# Fitting a helical minibinder to a VanZ-like protein

How does a small protein grip a surface made mostly of hydrocarbon? This site, on a VanZ-like domain-containing protein from Desulfobacterales, is largely helical and rich in leucines and aromatic rings, with a few arginines among them. Such a surface offers few directional bonds, and a binder must suit both its shape and its scattered charges.

Target sequence: MKRSLQYFFYYWFPVGLYGLLIFLLSSGPIPEGGPEFFQADKVAHFFIFAGLGALCLRTLNTTALGNKVLAVLLLSMVLSSGYGISDEIHQYFIPSRNSDILDALADICGSIAGVLVYWRIFIFRRGN

The starting binder has two helices: EKEEKEKKAEEMEAEMLFTNFWLLLLLKYYEASGGSPEEVEFIASLIEFSAYAQAAVVEEFAQ

Predicted starting complex, target first:
Amino acid sequence: MKRSLQYFFYYWFPVGLYGLLIFLLSSGPIPEGGPEFFQADKVAHFFIFAGLGALCLRTLNTTALGNKVLAVLLLSMVLSSGYGISDEIHQYFIPSRNSDILDALADICGSIAGVLVYWRIFIFRRGN
Amino acid sequence: EKEEKEKKAEEMEAEMLFTNFWLLLLLKYYEASGGSPEEVEFIASLIEFSAYAQAAVVEEFAQ
């Protein structure tokens, strides 16, 4: 019982906050996402979703799937990328936002990179 | 056993610092992008709560 609560606040609550911030960024107090924002936007998408991918891996590695390295890595990438794709679809329906296929690509590439980097630094090194 | 718990707690602390850093960075990005001061303050409070809750988990595990 106490371990269930500890698990939630240590692993899932930060992931939820991160996702909320992504939603707020895409939902926008920025009715005029101007050209300047778009040029920096691809880099931001990459690093934002690299963070999400890493946090997903951090959490999922503690589940029963943690014994299956490839499965954990792939699931983390899919969940993070899937959230990014859904976020881009959401932006498409916001009149003041200019959703771009390259944004979705940056989300996917960032997710993959973040998962792999987190795995190398925090998981692989512990196995040595 | 005690050494193993202490090493795991150190690893958890490193993960906690990583997690909190990225949350704060994203919040700062939201603020710089024109985010509402009220929303920024609210989310900052949640991140602070998350950081304290995480630290408590790490400390309890280390005992």

Every structure and every statement about binding here is a computational prediction, not a measurement. Each step makes one mutation in the baseline, the best design so far.

## Step 1: Ile43→Ala

Problem: Ile43, in the binder's second helix, rests against target Leu21. Suppose alanine were there. Would predicted binding be poorer?

Solution: No, it is about as good as before, and the baseline stands. Alanine hardly reaches Leu21, while binder Trp22 shifts from target Phe47 to Tyr18. The isoleucine contact appears dispensable, perhaps because other binder residues also cover Leu21.

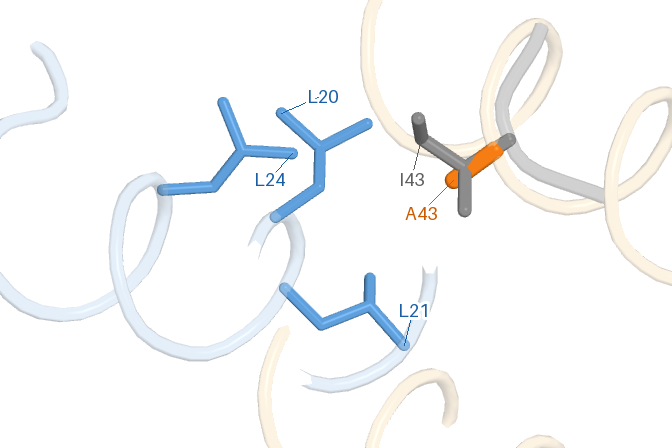
Ile43→Ala near target Leu20, Leu21 and Leu24, with the old side chain gray, the new one orange and target residues blue. Throughout, dashed lines are the polar contacts of just the one model drawn; a bond that most other predictions lack is treated as absent in the text.

## Step 2: Glu1→Ser

Problem: The binder's N-terminal Glu1 has no steady contact with the target. Is the serine variant predicted to bind more strongly than the baseline, or more weakly?

Solution: More strongly, and Ser1 is carried forward. Serine makes no steady contact either, and binder Gln54 loses its hydrogen bond to target Arg58. The contacts do not explain the gain.

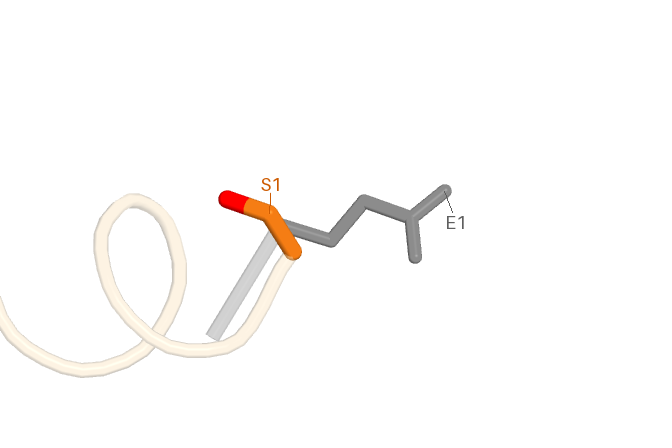
Glu1→Ser, with no target residue close enough to be drawn.

## Step 3: Leu26→Tyr

Problem: Leu26, in the first helix, nestles among target Tyr18, Leu21, Leu25 and Ile48. Does tyrosine improve predicted binding?

Solution: No, it is a regression. Tyrosine keeps those neighbors, adds target Ile22 and hydrogen-bonds to the backbone of Leu21 and Ile22. However, binder Phe18 leaves target Leu55, and binder Leu27 leaves Leu21. The larger ring probably disturbs the surrounding fit.

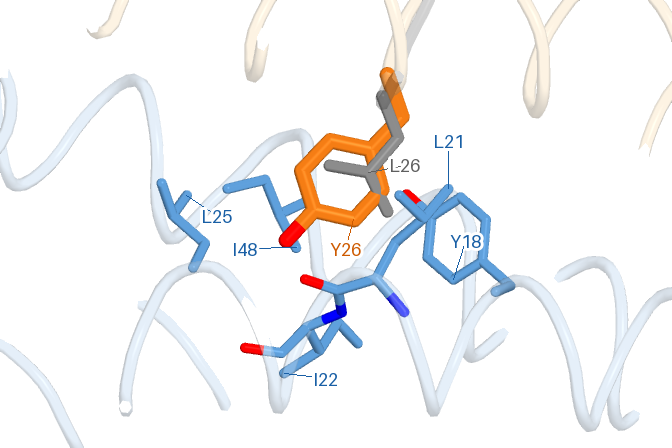
Leu26→Tyr among target Tyr18, Leu21, Ile22, Leu25 and Ile48.

## Step 4: Thr19→Trp

Problem: Thr19, in the first helix, touches target Pro14 and Leu55 and hydrogen-bonds to Arg58. With tryptophan there, would the modelled binder be poorer?

Solution: Yes, poorer. The indole spreads over target Gly51, Ala54, Leu55, Arg58 and Tyr118, but the hydrogen bond from this position disappears. Binder Phe18 also loses target Ala54 and Leu55, which suggests that tryptophan intrudes on its neighbor's space.

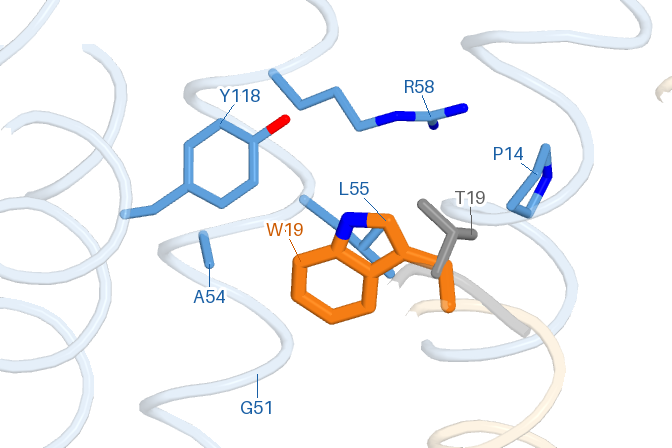
Thr19→Trp with target Pro14, Gly51, Ala54, Leu55, Arg58 and Tyr118.

## Step 5: Gln54→Asn

Problem: Gln54, in the second helix, lies against target Tyr10. Which better describes the asparagine variant in prediction, a stronger binder or a weaker one?

Solution: A weaker one. Asparagine keeps Tyr10 and hydrogen-bonds to the backbone of target Phe9 and Tyr10. Meanwhile binder Phe49, Ala53 and Val57 lose target Phe13, Phe9 and Tyr10, respectively. Satisfying the shorter amide may pull the helix away from its nonpolar contacts.

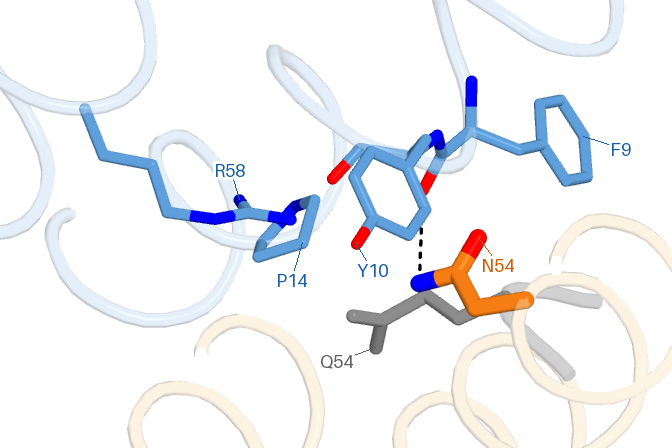
Gln54→Asn near target Phe9, Tyr10, Pro14 and Arg58.

## Step 6: Val57→Tyr

Problem: Val57, late in the second helix, contacts target Gln6 and Tyr10. Is tyrosine a computed improvement?

Solution: Yes, and Tyr57 joins the baseline. The ring keeps both partners and reaches target Tyr7, plausibly covering aromatic surface beyond valine's reach. Elsewhere, binder Glu15 gains a salt bridge to target Arg58, while binder Phe49 loses target Phe13 and binder Glu60 loses its hydrogen bond to Gln6.

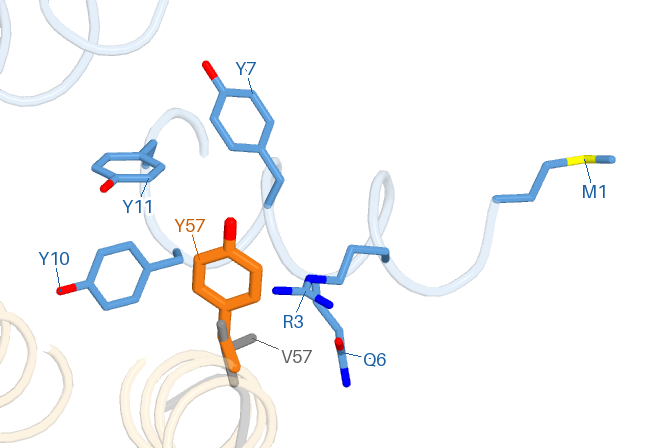
Val57→Tyr beside target Gln6, Tyr7, Tyr10 and Tyr11.

## Step 7: Glu39→Leu

Problem: Glu39, early in the second helix, only grazes target Leu24. Suppose it were leucine. Would predicted binding suffer?

Solution: No, it stays about the same, so Glu39 remains. Leucine also just brushes Leu24. This position seems too peripheral for a nonpolar side chain to pay off.

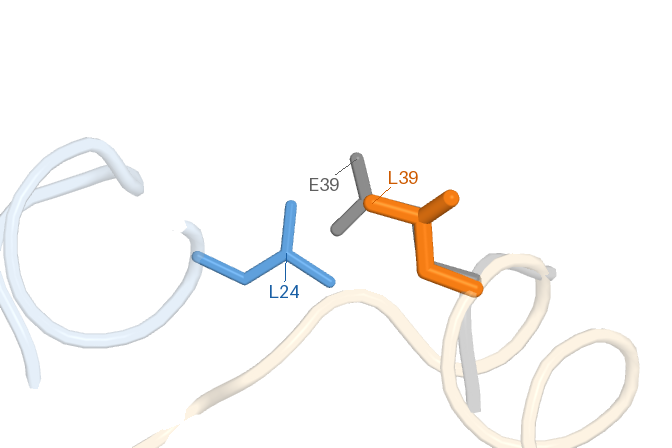
Glu39→Leu near target Leu24.

## Step 8: Glu11→Asp

Problem: Glu11, in the first helix, leans on target Arg126 and shares a backbone hydrogen bond with it. Is the aspartate variant expected to be stronger or weaker?

Solution: Neither; it binds about equally in the model and is not kept. Aspartate preserves both interactions and adds a salt bridge to Arg126. Charge pairs at an interface's edge often yield little, which may apply here.

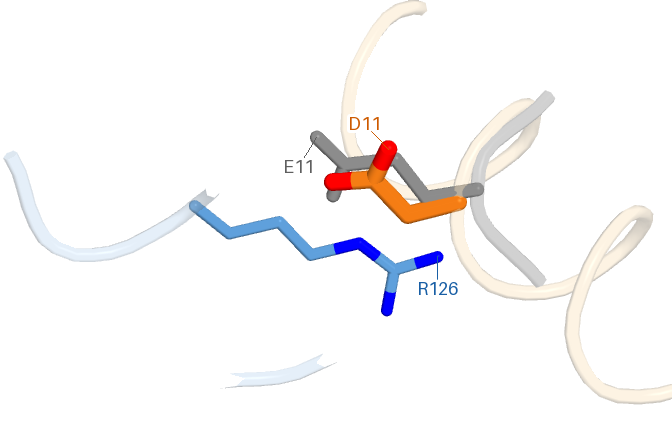
Glu11→Asp beside target Arg126.

## Step 9: Thr19→Lys

Problem: Binder Thr19 still sits against target Pro14 and Leu55, hydrogen-bonded to Arg58. Does lysine improve predicted binding?

Solution: No, it is a large regression. Lysine touches Pro14 and Arg58, placing its positive charge near the arginine's, and the hydrogen bond is gone. Binder Phe18 loses target Ala54, Leu55 and Tyr118. Repulsion probably compounds the problem seen with tryptophan, a large side chain where a compact one fits.

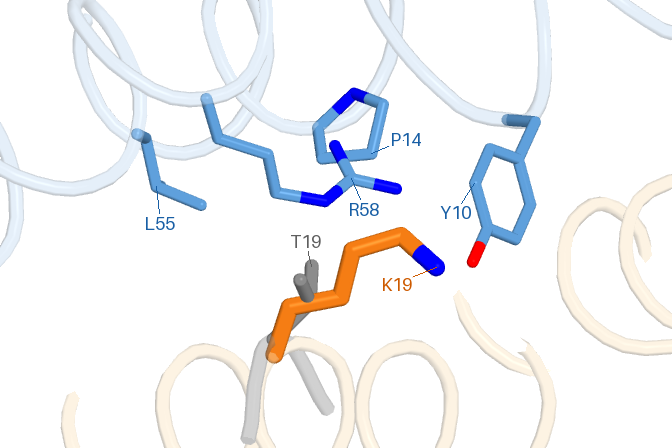
Thr19→Lys with target Tyr10, Pro14, Leu55 and Arg58.

## Step 10: Leu46→Met

Problem: Leu46, in the second helix, meets target Leu17. Would methionine make a poorer binder in the model?

Solution: No, one about as good, and the baseline is unchanged. Methionine holds Leu17 and extends to target Phe13. Either nonpolar chain appears adequate for this patch.

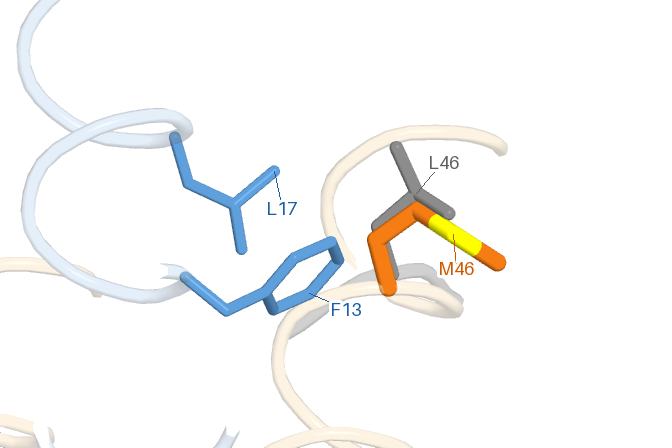
Leu46→Met against target Phe13 and Leu17.

## Step 11: Trp22→Leu

Problem: Trp22, in the first helix, lies over target Phe47 and Gly51. Is the leucine variant predicted to be stronger or weaker than the baseline?

Solution: Stronger, and Leu22 is carried forward. Leucine gives up Phe47, keeps Gly51 and takes over target Leu55 from binder Phe18. Glycine leaves a shallow hollow on a helix, and a medium-sized nonpolar side chain may fit it better than a broad indole.

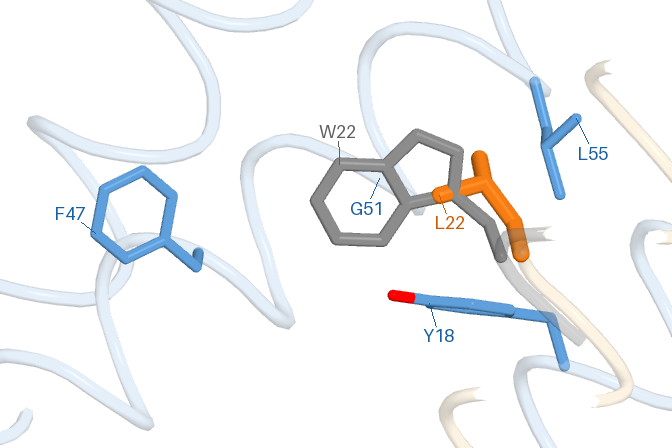
Trp22→Leu among target Tyr18, Phe47, Gly51 and Leu55.

## Step 12: Ala53→Glu

Problem: Ala53, in the second helix, touches target Met1 and Phe9. Does glutamate represent a predicted improvement?

Solution: No; binding comes out neither better nor worse, and Ala53 stays. Glutamate keeps Phe9 and loses Met1, while binder Ile43 and Ile47 gain target Leu17. The carboxylate can presumably avoid burial at this edge.

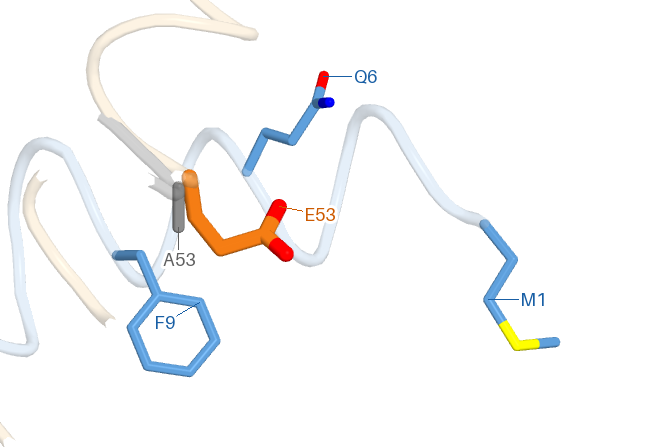
Ala53→Glu near target Met1, Gln6 and Phe9.

## Step 13: Met12→Phe

Problem: Met12, in the first helix, rests on target Tyr10 and shares a backbone hydrogen bond with it. Suppose phenylalanine were present. Would modelled binding be poorer?

Solution: Yes, poorer. Both interactions survive, and binder Tyr57 even gains target Tyr11, so the contacts do not account for the decline. Methionine's flexibility may matter.

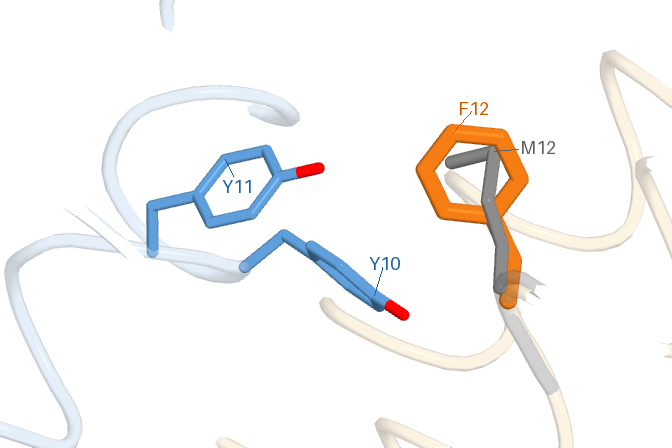
Met12→Phe beside target Tyr10 and Tyr11.

## Step 14: Thr19→Lys with Leu22 present

Problem: The baseline now carries Leu22, while binder Thr19 retains target Pro14, Leu55 and its hydrogen bond to Arg58. Is the lysine variant now predicted to be stronger or weaker?

Solution: Far weaker. The model cannot place the binder with confidence, so no new contacts can be trusted. The result is consistent with the charge conflict inferred earlier.

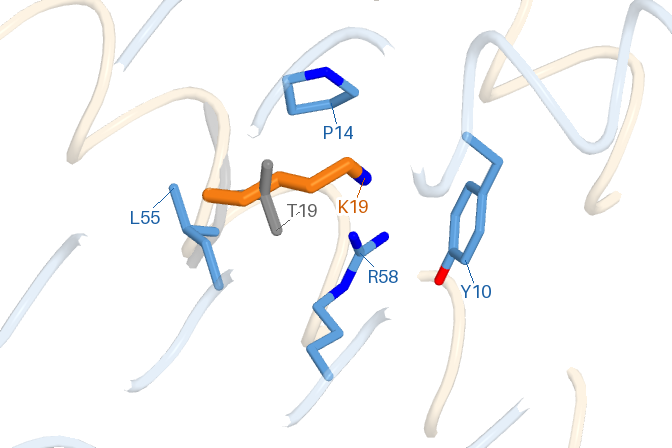
Thr19→Lys with target Tyr10, Pro14, Leu55 and Arg58.

## Step 15: Glu39→Phe

Problem: Binder Glu39 remains at the fringe of target Leu24. Does phenylalanine improve computed binding?

Solution: No; it is neither better nor worse, and Glu39 is retained. Unlike leucine, the ring does settle against Leu24, but this outlying contact seems to contribute little.

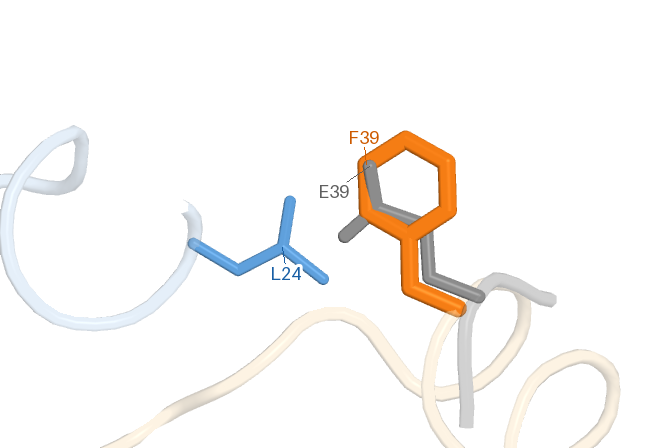
Glu39→Phe near target Leu24.

## Step 16: Ile47→Thr

Problem: Ile47, in the second helix, makes only glancing contact with target Leu17. Would threonine give a poorer predicted binder?

Solution: Yes, a poorer one. Threonine's contact is equally marginal, so the interface offers no clear explanation. Isoleucine may help hold the binder's helices together, and threonine is both more polar and less favorable in a helix.

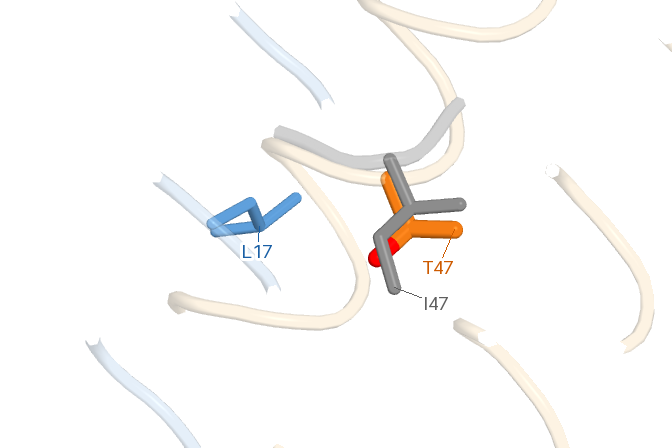
Ile47→Thr near target Leu17.

## Step 17: Leu22→Thr

Problem: Binder Leu22 covers target Gly51 and Leu55. Which describes the threonine variant in the model, stronger or weaker?

Solution: Weaker. Threonine loses both partners and touches target Tyr18 instead. Taken with tryptophan, this suggests an optimum size, with threonine too short and polar to fill the space.

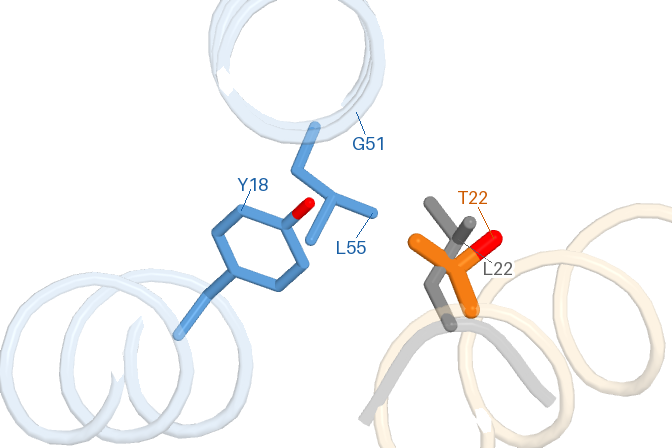
Leu22→Thr among target Tyr18, Gly51 and Leu55.

## Step 18: Glu15→Tyr

Problem: Glu15, in the first helix, forms salt bridges with target Arg58 and Arg126 and touches Phe122. Is tyrosine a predicted improvement?

Solution: No, it is a large regression. Tyrosine stays against Phe122 and hydrogen-bonds to its backbone, but the salt bridges vanish, as does binder Glu11's backbone hydrogen bond to Arg126. A neutral ring apparently cannot replace a carboxylate between these positive charges.

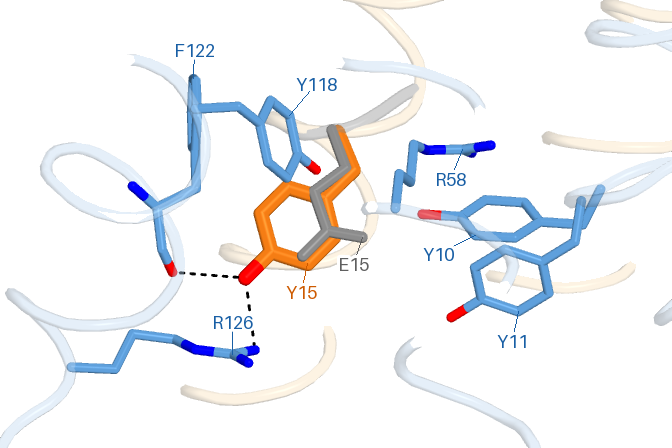
Glu15→Tyr with target Arg58, Tyr118, Phe122 and Arg126.

## The resulting design

The best design combines Glu1→Ser, Val57→Tyr and Trp22→Leu. It is predicted to bind far better than the starting binder, and its interface is modelled with confidence.

Final sequence: SKEEKEKKAEEMEAEMLFTNFLLLLLLKYYEASGGSPEEVEFIASLIEFSAYAQAAYVEEFAQ

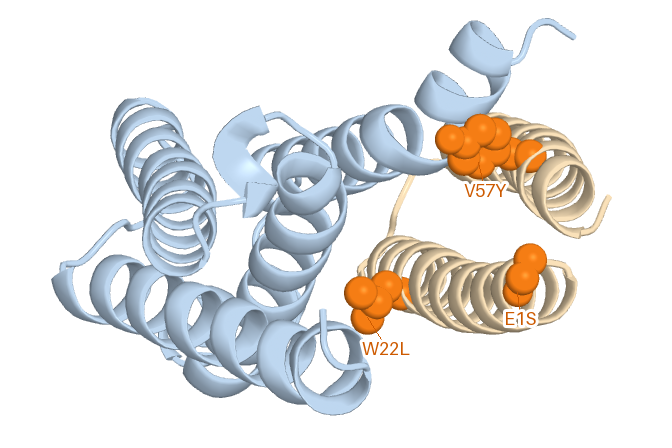
The final complex, with the target pale blue, the binder pale orange and the side chains that differ from the start as orange spheres.

## What this target wants

The predictions favor a first helix that pairs close nonpolar packing with well-placed polar groups. Binder Glu15 supplies negative charge between target Arg58 and Arg126, and compact Thr19 hydrogen-bonds to Arg58. Leucine suits binder position 22, over target Gly51 and Leu55, and position 26, beside target Tyr18, Leu21, Leu25 and Ile48. Binder Phe18, Leu23, Leu27, Tyr29 and Tyr30 complete this face, though their importance is untested.

Around target Tyr10, the predictions favor binder Met12, Gln54 and an aromatic Tyr57. They also prefer isoleucine to threonine at binder position 47 and, for no evident reason, serine to glutamate at position 1. Binder positions 11, 39, 43, 46 and 53 tolerate the substitutions tried.

The changes predicted to cost most are putting positive charge beside target Arg58 and removing the acid at binder position 15. Large rings at binder positions 12, 19, 22 and 26 are also disfavored, as are shorter polar side chains at 22 and 54. In these models, a new contact or hydrogen bond is no guarantee of a gain, especially when neighboring residues lose their fit.